# A minibinder against an HPt domain

The starting design is a small helical binder that lays its second and fourth helices, and the loop after its first, against an HPt domain-containing protein from Paracoccaceae. Every structure and binding effect here is computed; none is measured.

Target: MTFQADVPQQADLAARLAPIRAHFVATLGPRRERLATYLRSADFRMPAPAVMRLLQEDAHKVRGVALTLGFEPLGRAAGHVDEMLDPWKDAQDSVEVPPELHAALETLLDEIEETIAKGP

Starting binder: MTEEELKKEMPETFDEMTPAGKEFLIEFDKFQKKVAKNGESEELYKEFKKLLKKMFKKEDDPDDFQELIKEYLGIN

Co-folded model of the target and the binder:
Amino acid sequence: MTFQADVPQQADLAARLAPIRAHFVATLGPRRERLATYLRSADFRMPAPAVMRLLQEDAHKVRGVALTLGFEPLGRAAGHVDEMLDPWKDAQDSVEVPPELHAALETLLDEIEETIAKGP
Amino acid sequence: MTEEELKKEMPETFDEMTPAGKEFLIEFDKFQKKVAKNGESEELYKEFKKLLKKMFKKEDDPDDFQELIKEYLGIN
């Protein structure tokens, strides 16, 4: 693996992080697909338990990285989902999804898609 | 770079950064300054990776930022 050191030395920190930010953005694709698949097919029900675990893991991992790398709206959206899913992680998919949780998931999807579109 | 300087650079998210994240960013800045002064070399890259390995070993419960960096740099 080649570590890039050719970023201009007095660019702001965010610009100097570009290769690392690009690596993080590349990890978002599968997470976007899982979230979009659930939201498209949810019929206003909670995700199945295995899907819920994956979505919370996605939100938790995005939260842990995005804020350190300066992706503020993305990190905030991921943190909100991470915290909102915690009391529901044992819920069955027969349970109706609370509207505020659904909105939080849609907001996270929007932020992920915007982040991918803008790039690092 | 000092922690105070990091806060000035990234004020919106500084309070939400992980401890490993802050430490990495501080050391990353130092590494880039060495590269700017001395030029790229395999030895500087090896030195930086060794530093990161020591840094990340201190964590009993590695966070997700640390794991991202390990993947990026190929660190076990």

Residues belong to the binder unless marked as the target's. Phe24, Phe28, Ile69 and Tyr72 gather around target Ile20, while Phe65 and Leu68 cover neighboring hydrophobic surface. Asp29 and Asp64 form salt bridges with target Arg16 and Lys61. In the loop, Glu12's backbone hydrogen-bonds to target Arg76, and Thr13 to the backbone of target Leu67.

## The helices around target Ile20

Trial 1. Is the binder predicted to bind worse with phenylalanine 24 to isoleucine, phenylalanine 28 to arginine, tyrosine 45 to phenylalanine and aspartate 64 to asparagine?

Result: Yes, far worse. No reliable pose emerges. Both phenylalanines rest on target Ile20 in the starting design, and arginine probably suits that oily patch poorly, especially beside target Arg16.

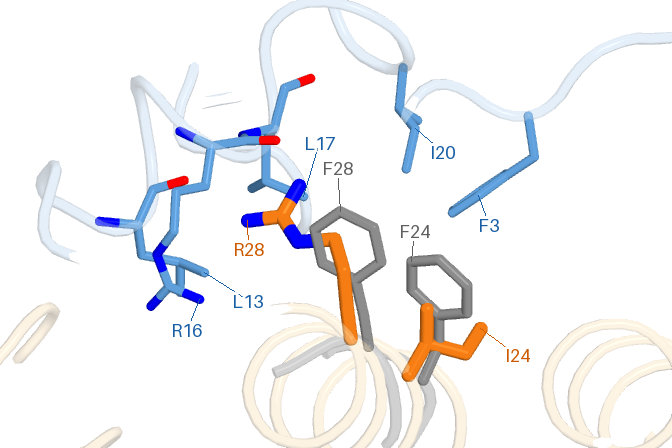
Arg28 and Ile24 laid onto the earlier pose near target Arg16, Leu17 and Ile20, with old side chains gray, new ones orange and target residues blue. Only one of the repeated predictions is pictured each time, with dashes for its possible hydrogen bonds; some don't hold up in repeat predictions, and the text doesn't count them.

Trial 2. What do phenylalanine 28 to lysine, aspartate 29 to glutamine and leucine 73 to isoleucine do to predicted affinity?

Result: They lower it sharply. The placement is again uncertain. A positive charge replaces the ring while target Arg16 loses its acidic partner, and either could hurt.

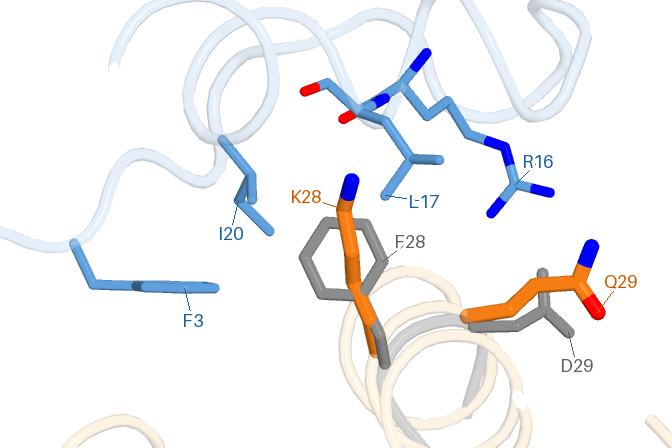
Lys28 and Gln29 laid onto the earlier pose near target Arg16, Leu17 and Ile20.

Trial 3. Keep, cut or indifferent: lysine 30 to asparagine, alanine 36 to glutamate and leucine 68 to phenylalanine?

Result: Keep; predicted binding improves, making this the current lead. Phe68 retains leucine's contacts with target His23, Phe24 and Val65 and also reaches target Ile20 and Leu69, plausibly filling the space better. Glu36 hydrogen-bonds to target Gln10, so the credit may be shared. Asn30 makes no lasting contact, and some packing on target Phe3 disappears.

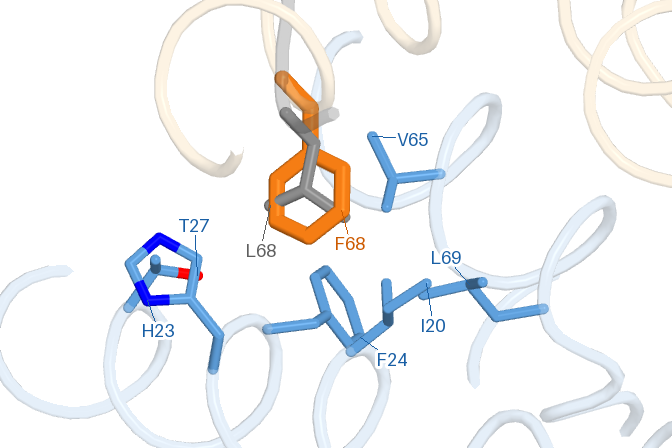
Phe68 among target Ile20, His23, Phe24, Val65 and Leu69.

## The loop and the interface edges

Trial 4. Is predicted binding enhanced by glutamate 12 to aspartate, threonine 13 to asparagine, glutamate 16 to leucine and glutamate 40 to proline?

Result: No, diminished. Asp12 loses the backbone hydrogen bond to target Arg76. Asn13 keeps threonine's hydrogen bond but stops packing on target Leu67. Leu16's added contact with target Arg76 apparently cannot compensate.

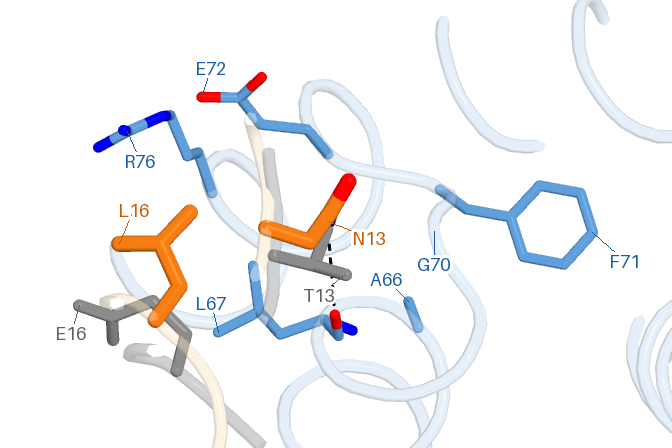
Asn13 and Leu16 near target Leu67, Glu72 and Arg76.

Trial 5. Do we expect a worse binder than the current lead from methionine 1 to leucine, glutamate 12 to tryptophan and aspartate 64 to tyrosine?

Result: Yes, much worse. Trp12 swaps the bond to target Arg76 for one to the backbone of target Gly70. Tyr64 packs on target Lys61 and Val65 but gives up aspartate's hydrogen bond to target His60. Phe28 also loses contact with target Arg16 and Ile20, suggesting that bulk at the edges disturbs the center.

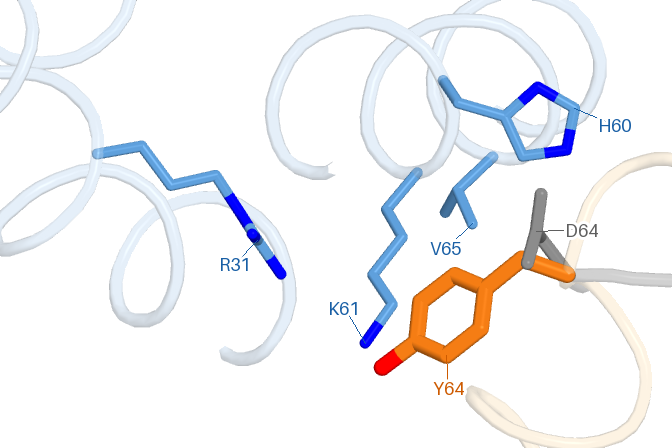
Tyr64 near target His60, Lys61 and Val65.

Trial 6. How does modelled affinity respond to glutamate 16 to leucine, glutamate 40 to histidine and isoleucine 69 to leucine?

Result: It falls. Leu16 adds packing on target Arg76 and His40 reaches target Ala5, but Leu69 leaves target Ile20 and Glu12's backbone bond is lost. Extra contacts need not mean a better design.

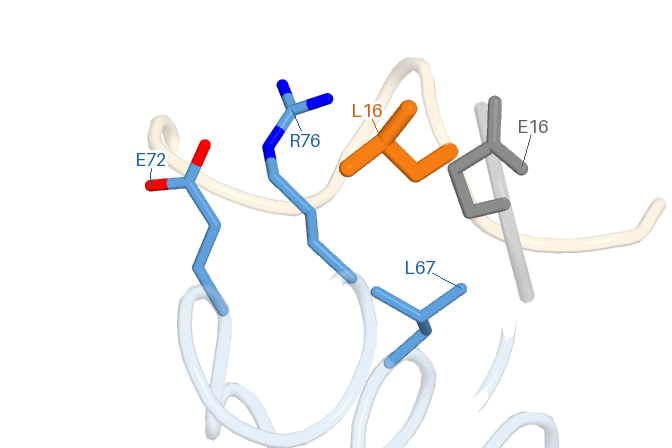
Leu16 beside target Leu67 and Arg76.

Trial 7. What is the call on glutamate 12 to lysine, threonine 13 to arginine, glycine 21 to arginine and glutamate 71 to aspartate?

Result: Cut; predicted binding worsens greatly. The binder finds no dependable position. The loop's new positive charges may repel target Arg76, and long side chains may not fit where threonine and glycine sit.

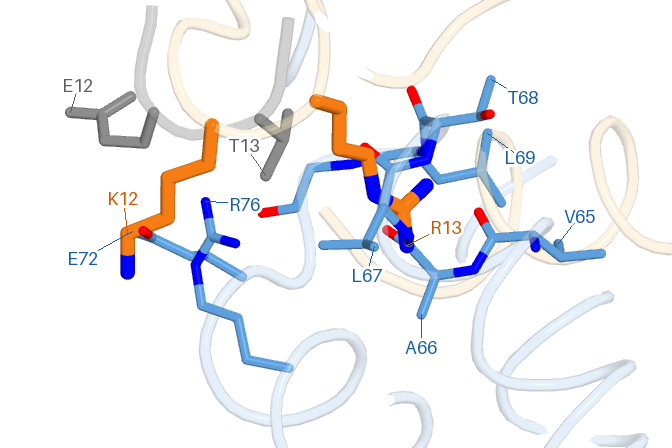
Arg13 and Lys12 laid onto the earlier pose near target Leu67, Glu72 and Arg76.

Trial 8. Do leucine 6 to valine, glycine 21 to histidine and glutamate 40 to glutamine enhance computed binding?

Result: No, it is greatly diminished. His21 packs on and hydrogen-bonds to target Thr68, which glycine only grazes. Yet Glu12 loses its bond to target Arg76, and Phe65 leaves target Leu69. Perhaps a side chain here props the surfaces apart.

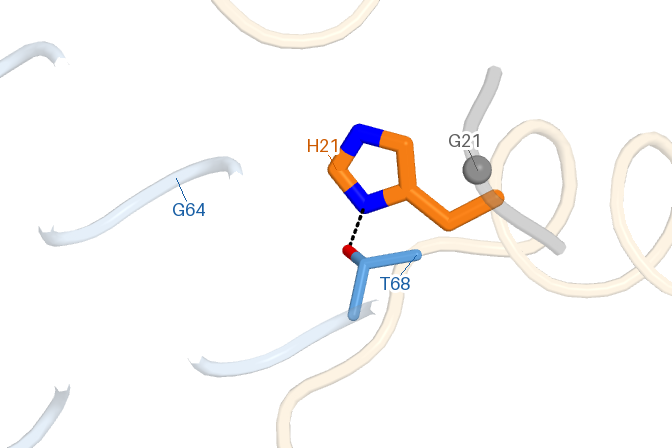
His21 beside target Gly64 and Thr68.

Trial 9. Is the binder predicted to be worse after glutamate 12 to leucine, aspartate 29 to asparagine, valine 35 to isoleucine and glutamate 67 to alanine?

Result: Yes, it is worse. Neutral Asn29 and Ala67 forfeit salt bridges to target Arg16 and Lys61, a likely cost. Leu12 still touches target Glu72 but lacks the backbone bond to target Arg76.

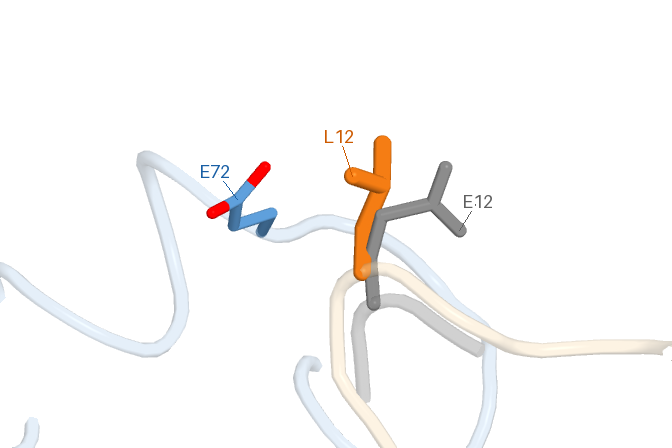
Leu12 against target Glu72.

## The surface from target Arg16 to His23

Trial 10. What happens to expected affinity with phenylalanine 24 to alanine, glutamate 40 to glutamine, glutamate 67 to methionine and tyrosine 72 to lysine?

Result: It drops steeply. No trustworthy complex forms. The rings that cover target Ile20 from positions 24 and 72 give way to a methyl group and a charged chain, probably leaving it poorly buried.

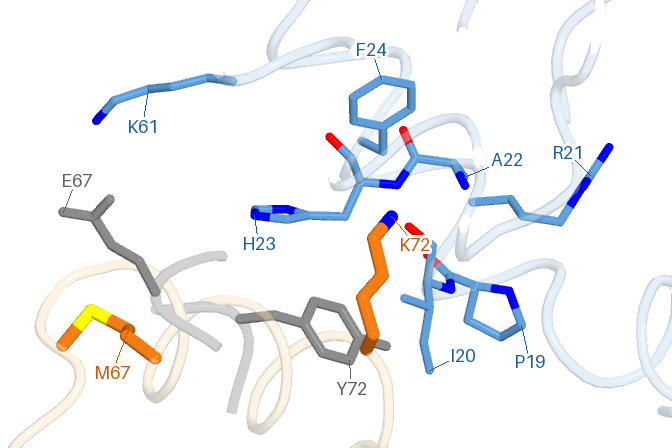
Lys72 and Met67 laid onto the earlier pose near target Ile20, His23 and Lys61.

Trial 11. Should we keep glycine 21 to lysine, phenylalanine 28 to valine, valine 35 to isoleucine and glutamate 67 to arginine?

Result: Cut; predicted binding is far worse. The pose is unresolved. Valine may be too short to span target Arg16, Leu17 and Ile20, though crowding at 21 or charge reversal beside target Lys61 could also be responsible.

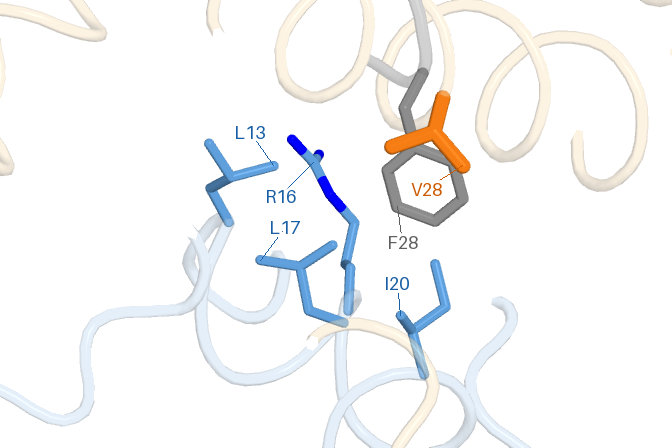
Val28 laid onto the earlier pose near target Arg16, Leu17 and Ile20.

Trial 12. Is modelled binding enhanced by phenylalanine 28 to tyrosine, glutamine 32 to methionine, leucine 52 to isoleucine and methionine 55 to leucine?

Result: Yes, enhanced, and this becomes the current lead. Tyr28 preserves the ring's packing and adds a hydrogen bond to the backbone of target Arg16. Met32 lies against that arginine, which glutamine only brushes, and Glu16 gains a salt bridge to target Arg76. Ile52 and Leu55 make no steady target contact, but no substitution is tested alone.

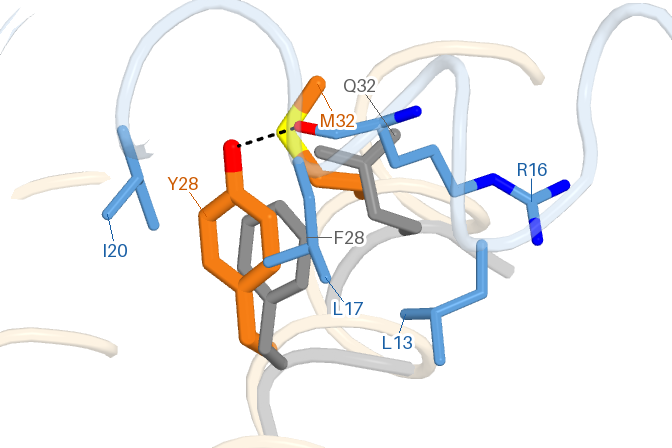
Tyr28 and Met32 near target Arg16, Leu17 and Ile20.

## Around target Leu67, Thr68 and Leu69

Trial 13. Do threonine 13 to asparagine, glutamate 16 to leucine, threonine 18 to alanine and aspartate 63 to lysine make a worse predicted binder than the current lead?

Result: Yes, they do. Leu16 can touch target Arg76 but cannot pair with its charge. Asn13 stops packing on target Leu67 and Glu72, and Glu12's backbone bond goes too, suggesting a looser loop.

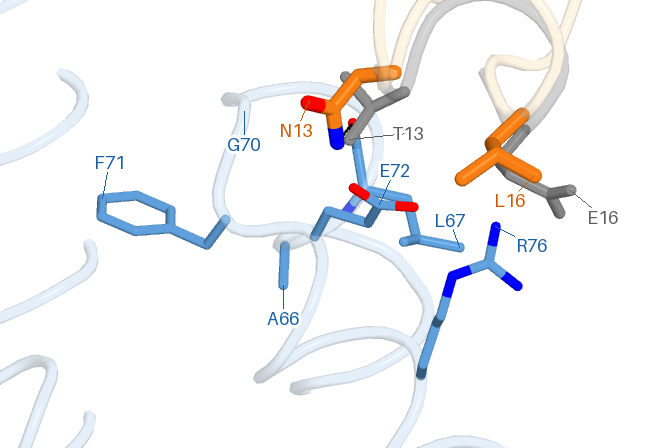
Asn13 and Leu16 beside target Leu67, Gly70 and Arg76.

Trial 14. What do glutamate 9 to aspartate, glutamate 16 to asparagine, methionine 17 to leucine and phenylalanine 65 to valine do to computed affinity?

Result: They lower it. Asp9 and Leu17 keep their predecessors' contacts. The likelier costs are Asn16's missing salt bridge and the smaller Val65, which touches target Gly64 and Thr68 but no longer target Val65 or Leu69.

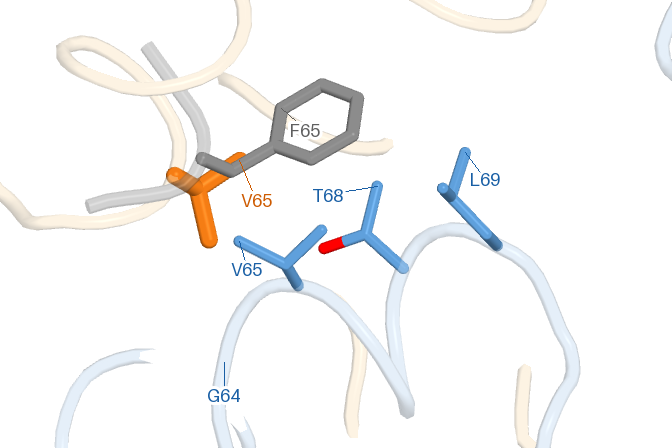
Binder Val65 near target Gly64, Val65, Thr68 and Leu69.

Trial 15. Keep or cut methionine 10 to phenylalanine, valine 35 to isoleucine and tyrosine 72 to phenylalanine?

Result: Cut; expected binding worsens. Phe10 stays on target Leu13 but trades target Leu69 for target Leu17 and Gly70. Phe72 packs as tyrosine does, although Glu71 loses a hydrogen bond to target His23. These contacts offer no clear explanation.

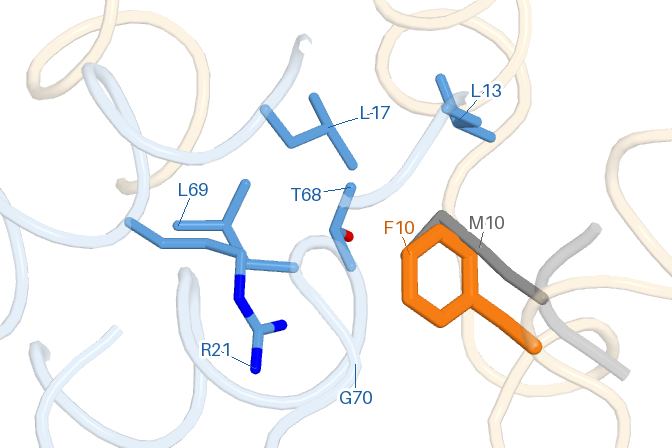
Phe10 among target Leu13, Leu17, Leu69 and Gly70.

Trial 16. Is predicted binding enhanced by glutamate 9 to proline, methionine 10 to serine and phenylalanine 65 to alanine?

Result: No, severely diminished. Pro9 and Ser10 leave target Leu13, and Ala65 scarcely reaches the target. The binder shifts, losing the loop's hydrogen bonds to target Leu67 and Arg76, which suggests that the larger side chains hold it in register.

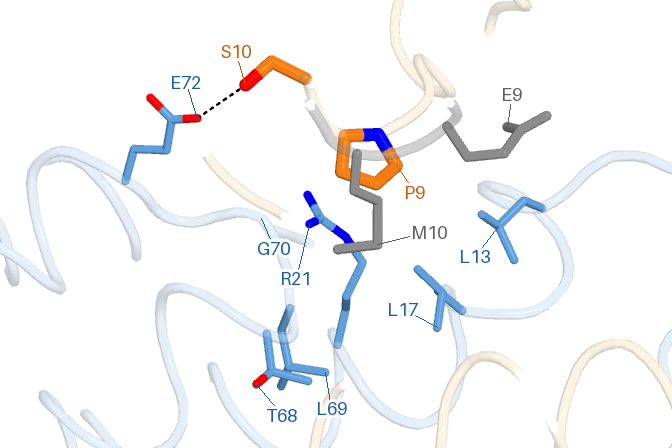
Ser10 and Pro9 near target Leu13, Leu69 and Glu72.

## The aromatic positions

Trial 17. Should we expect worse binding after leucine 6 to phenylalanine, phenylalanine 24 to asparagine and phenylalanine 68 to valine?

Result: Yes, far worse. No convincing pose remains. Polar asparagine and short valine probably cannot cover the hydrophobic surface around target Ile20 as the rings do.

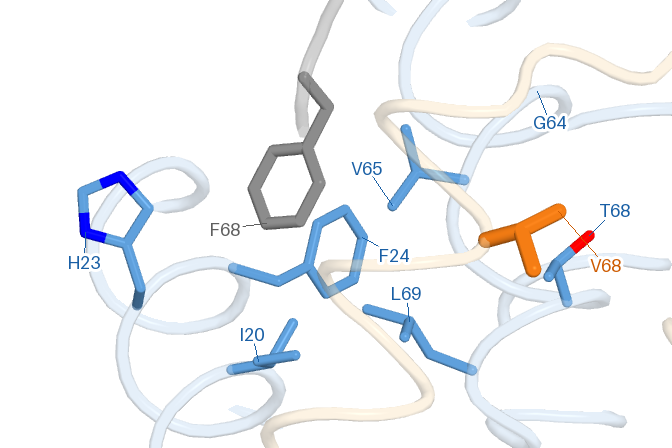
Val68 laid onto the earlier pose near target Ile20, His23, Phe24 and Val65.

Trial 18. Where does predicted affinity go with tyrosine 28 to glycine, aspartate 29 to tyrosine, lysine 33 to serine and glutamate 36 to aspartate?

Result: Far down. Gly28 loses all of tyrosine's contacts. Tyr29 hydrogen-bonds to target Asp12 and packs nearby but sacrifices the salt bridge to target Arg16. Asp36 keeps its own bridge, though close to the like charge of target Asp12. A ring at 29 seems no replacement for one at 28.

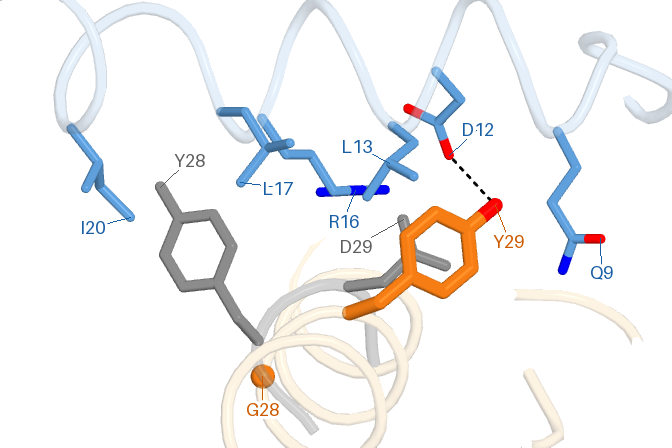
Tyr29 and Gly28 near target Asp12, Leu13, Arg16 and Ile20.

Trial 19. What is the call on glutamate 12 to serine, tyrosine 28 to tryptophan and tyrosine 72 to leucine?

Result: Indifferent; predicted binding is about flat, and the current lead stands. Ser12 preserves the backbone bond to target Arg76 and hydrogen-bonds to target Glu72. Trp28 keeps the bond to target Arg16 and the contact with target Ile20, while Leu72 still covers target Ile20 and His23. Both pack less widely, so gains and losses may cancel.

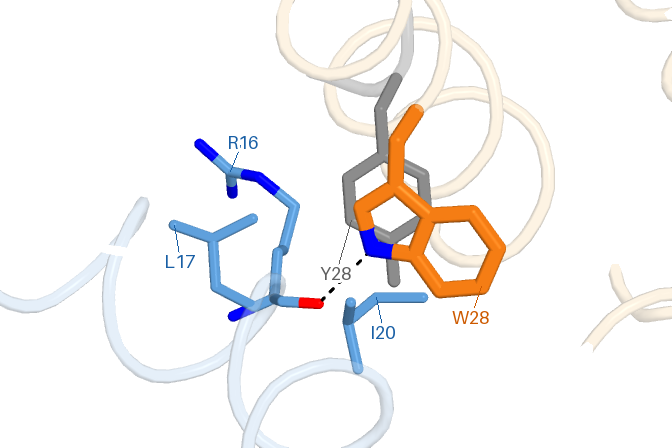
Trp28 beside target Arg16, Leu17 and Ile20.

## What this target wants

The best design carries the substitutions of trials 3 and 12. It is predicted to bind far better than the starting design, with a confidently modelled interface.

Final binder: MTEEELKKEMPETFDEMTPAGKEFLIEYDNFMKKVEKNGESEELYKEFKKLIKKLFKKEDDPDDFQEFIKEYLGIN

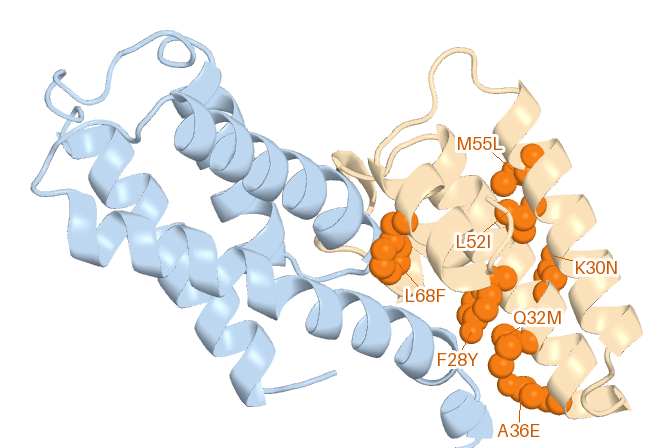
The final complex, target pale blue and binder pale orange, with side chains that differ from the start as orange spheres.

Because substitutions come in groups, each preference is an inference. The predictions favor broad hydrophobic cover over target Leu17, Ile20, Val65 and Leu69: phenylalanine at 24, 65 and 68, and an aromatic residue at 28, ideally one that can hydrogen-bond to the target backbone. Position 72 appears to accept leucine as well as tyrosine.

Around that center, they favor methionine at 10 and 32, and acidic side chains facing the target's positive charges: Asp29 and Glu36 at target Arg16, Glu16 at target Arg76, and Asp64 at target Lys61. The loop fares best with threonine at 13 and with glutamate or serine at 12, its backbone bonded to target Arg76.

They disfavor small or charged replacements for the central rings, bulky side chains at 21, and added positive charge in the loop near target Arg76.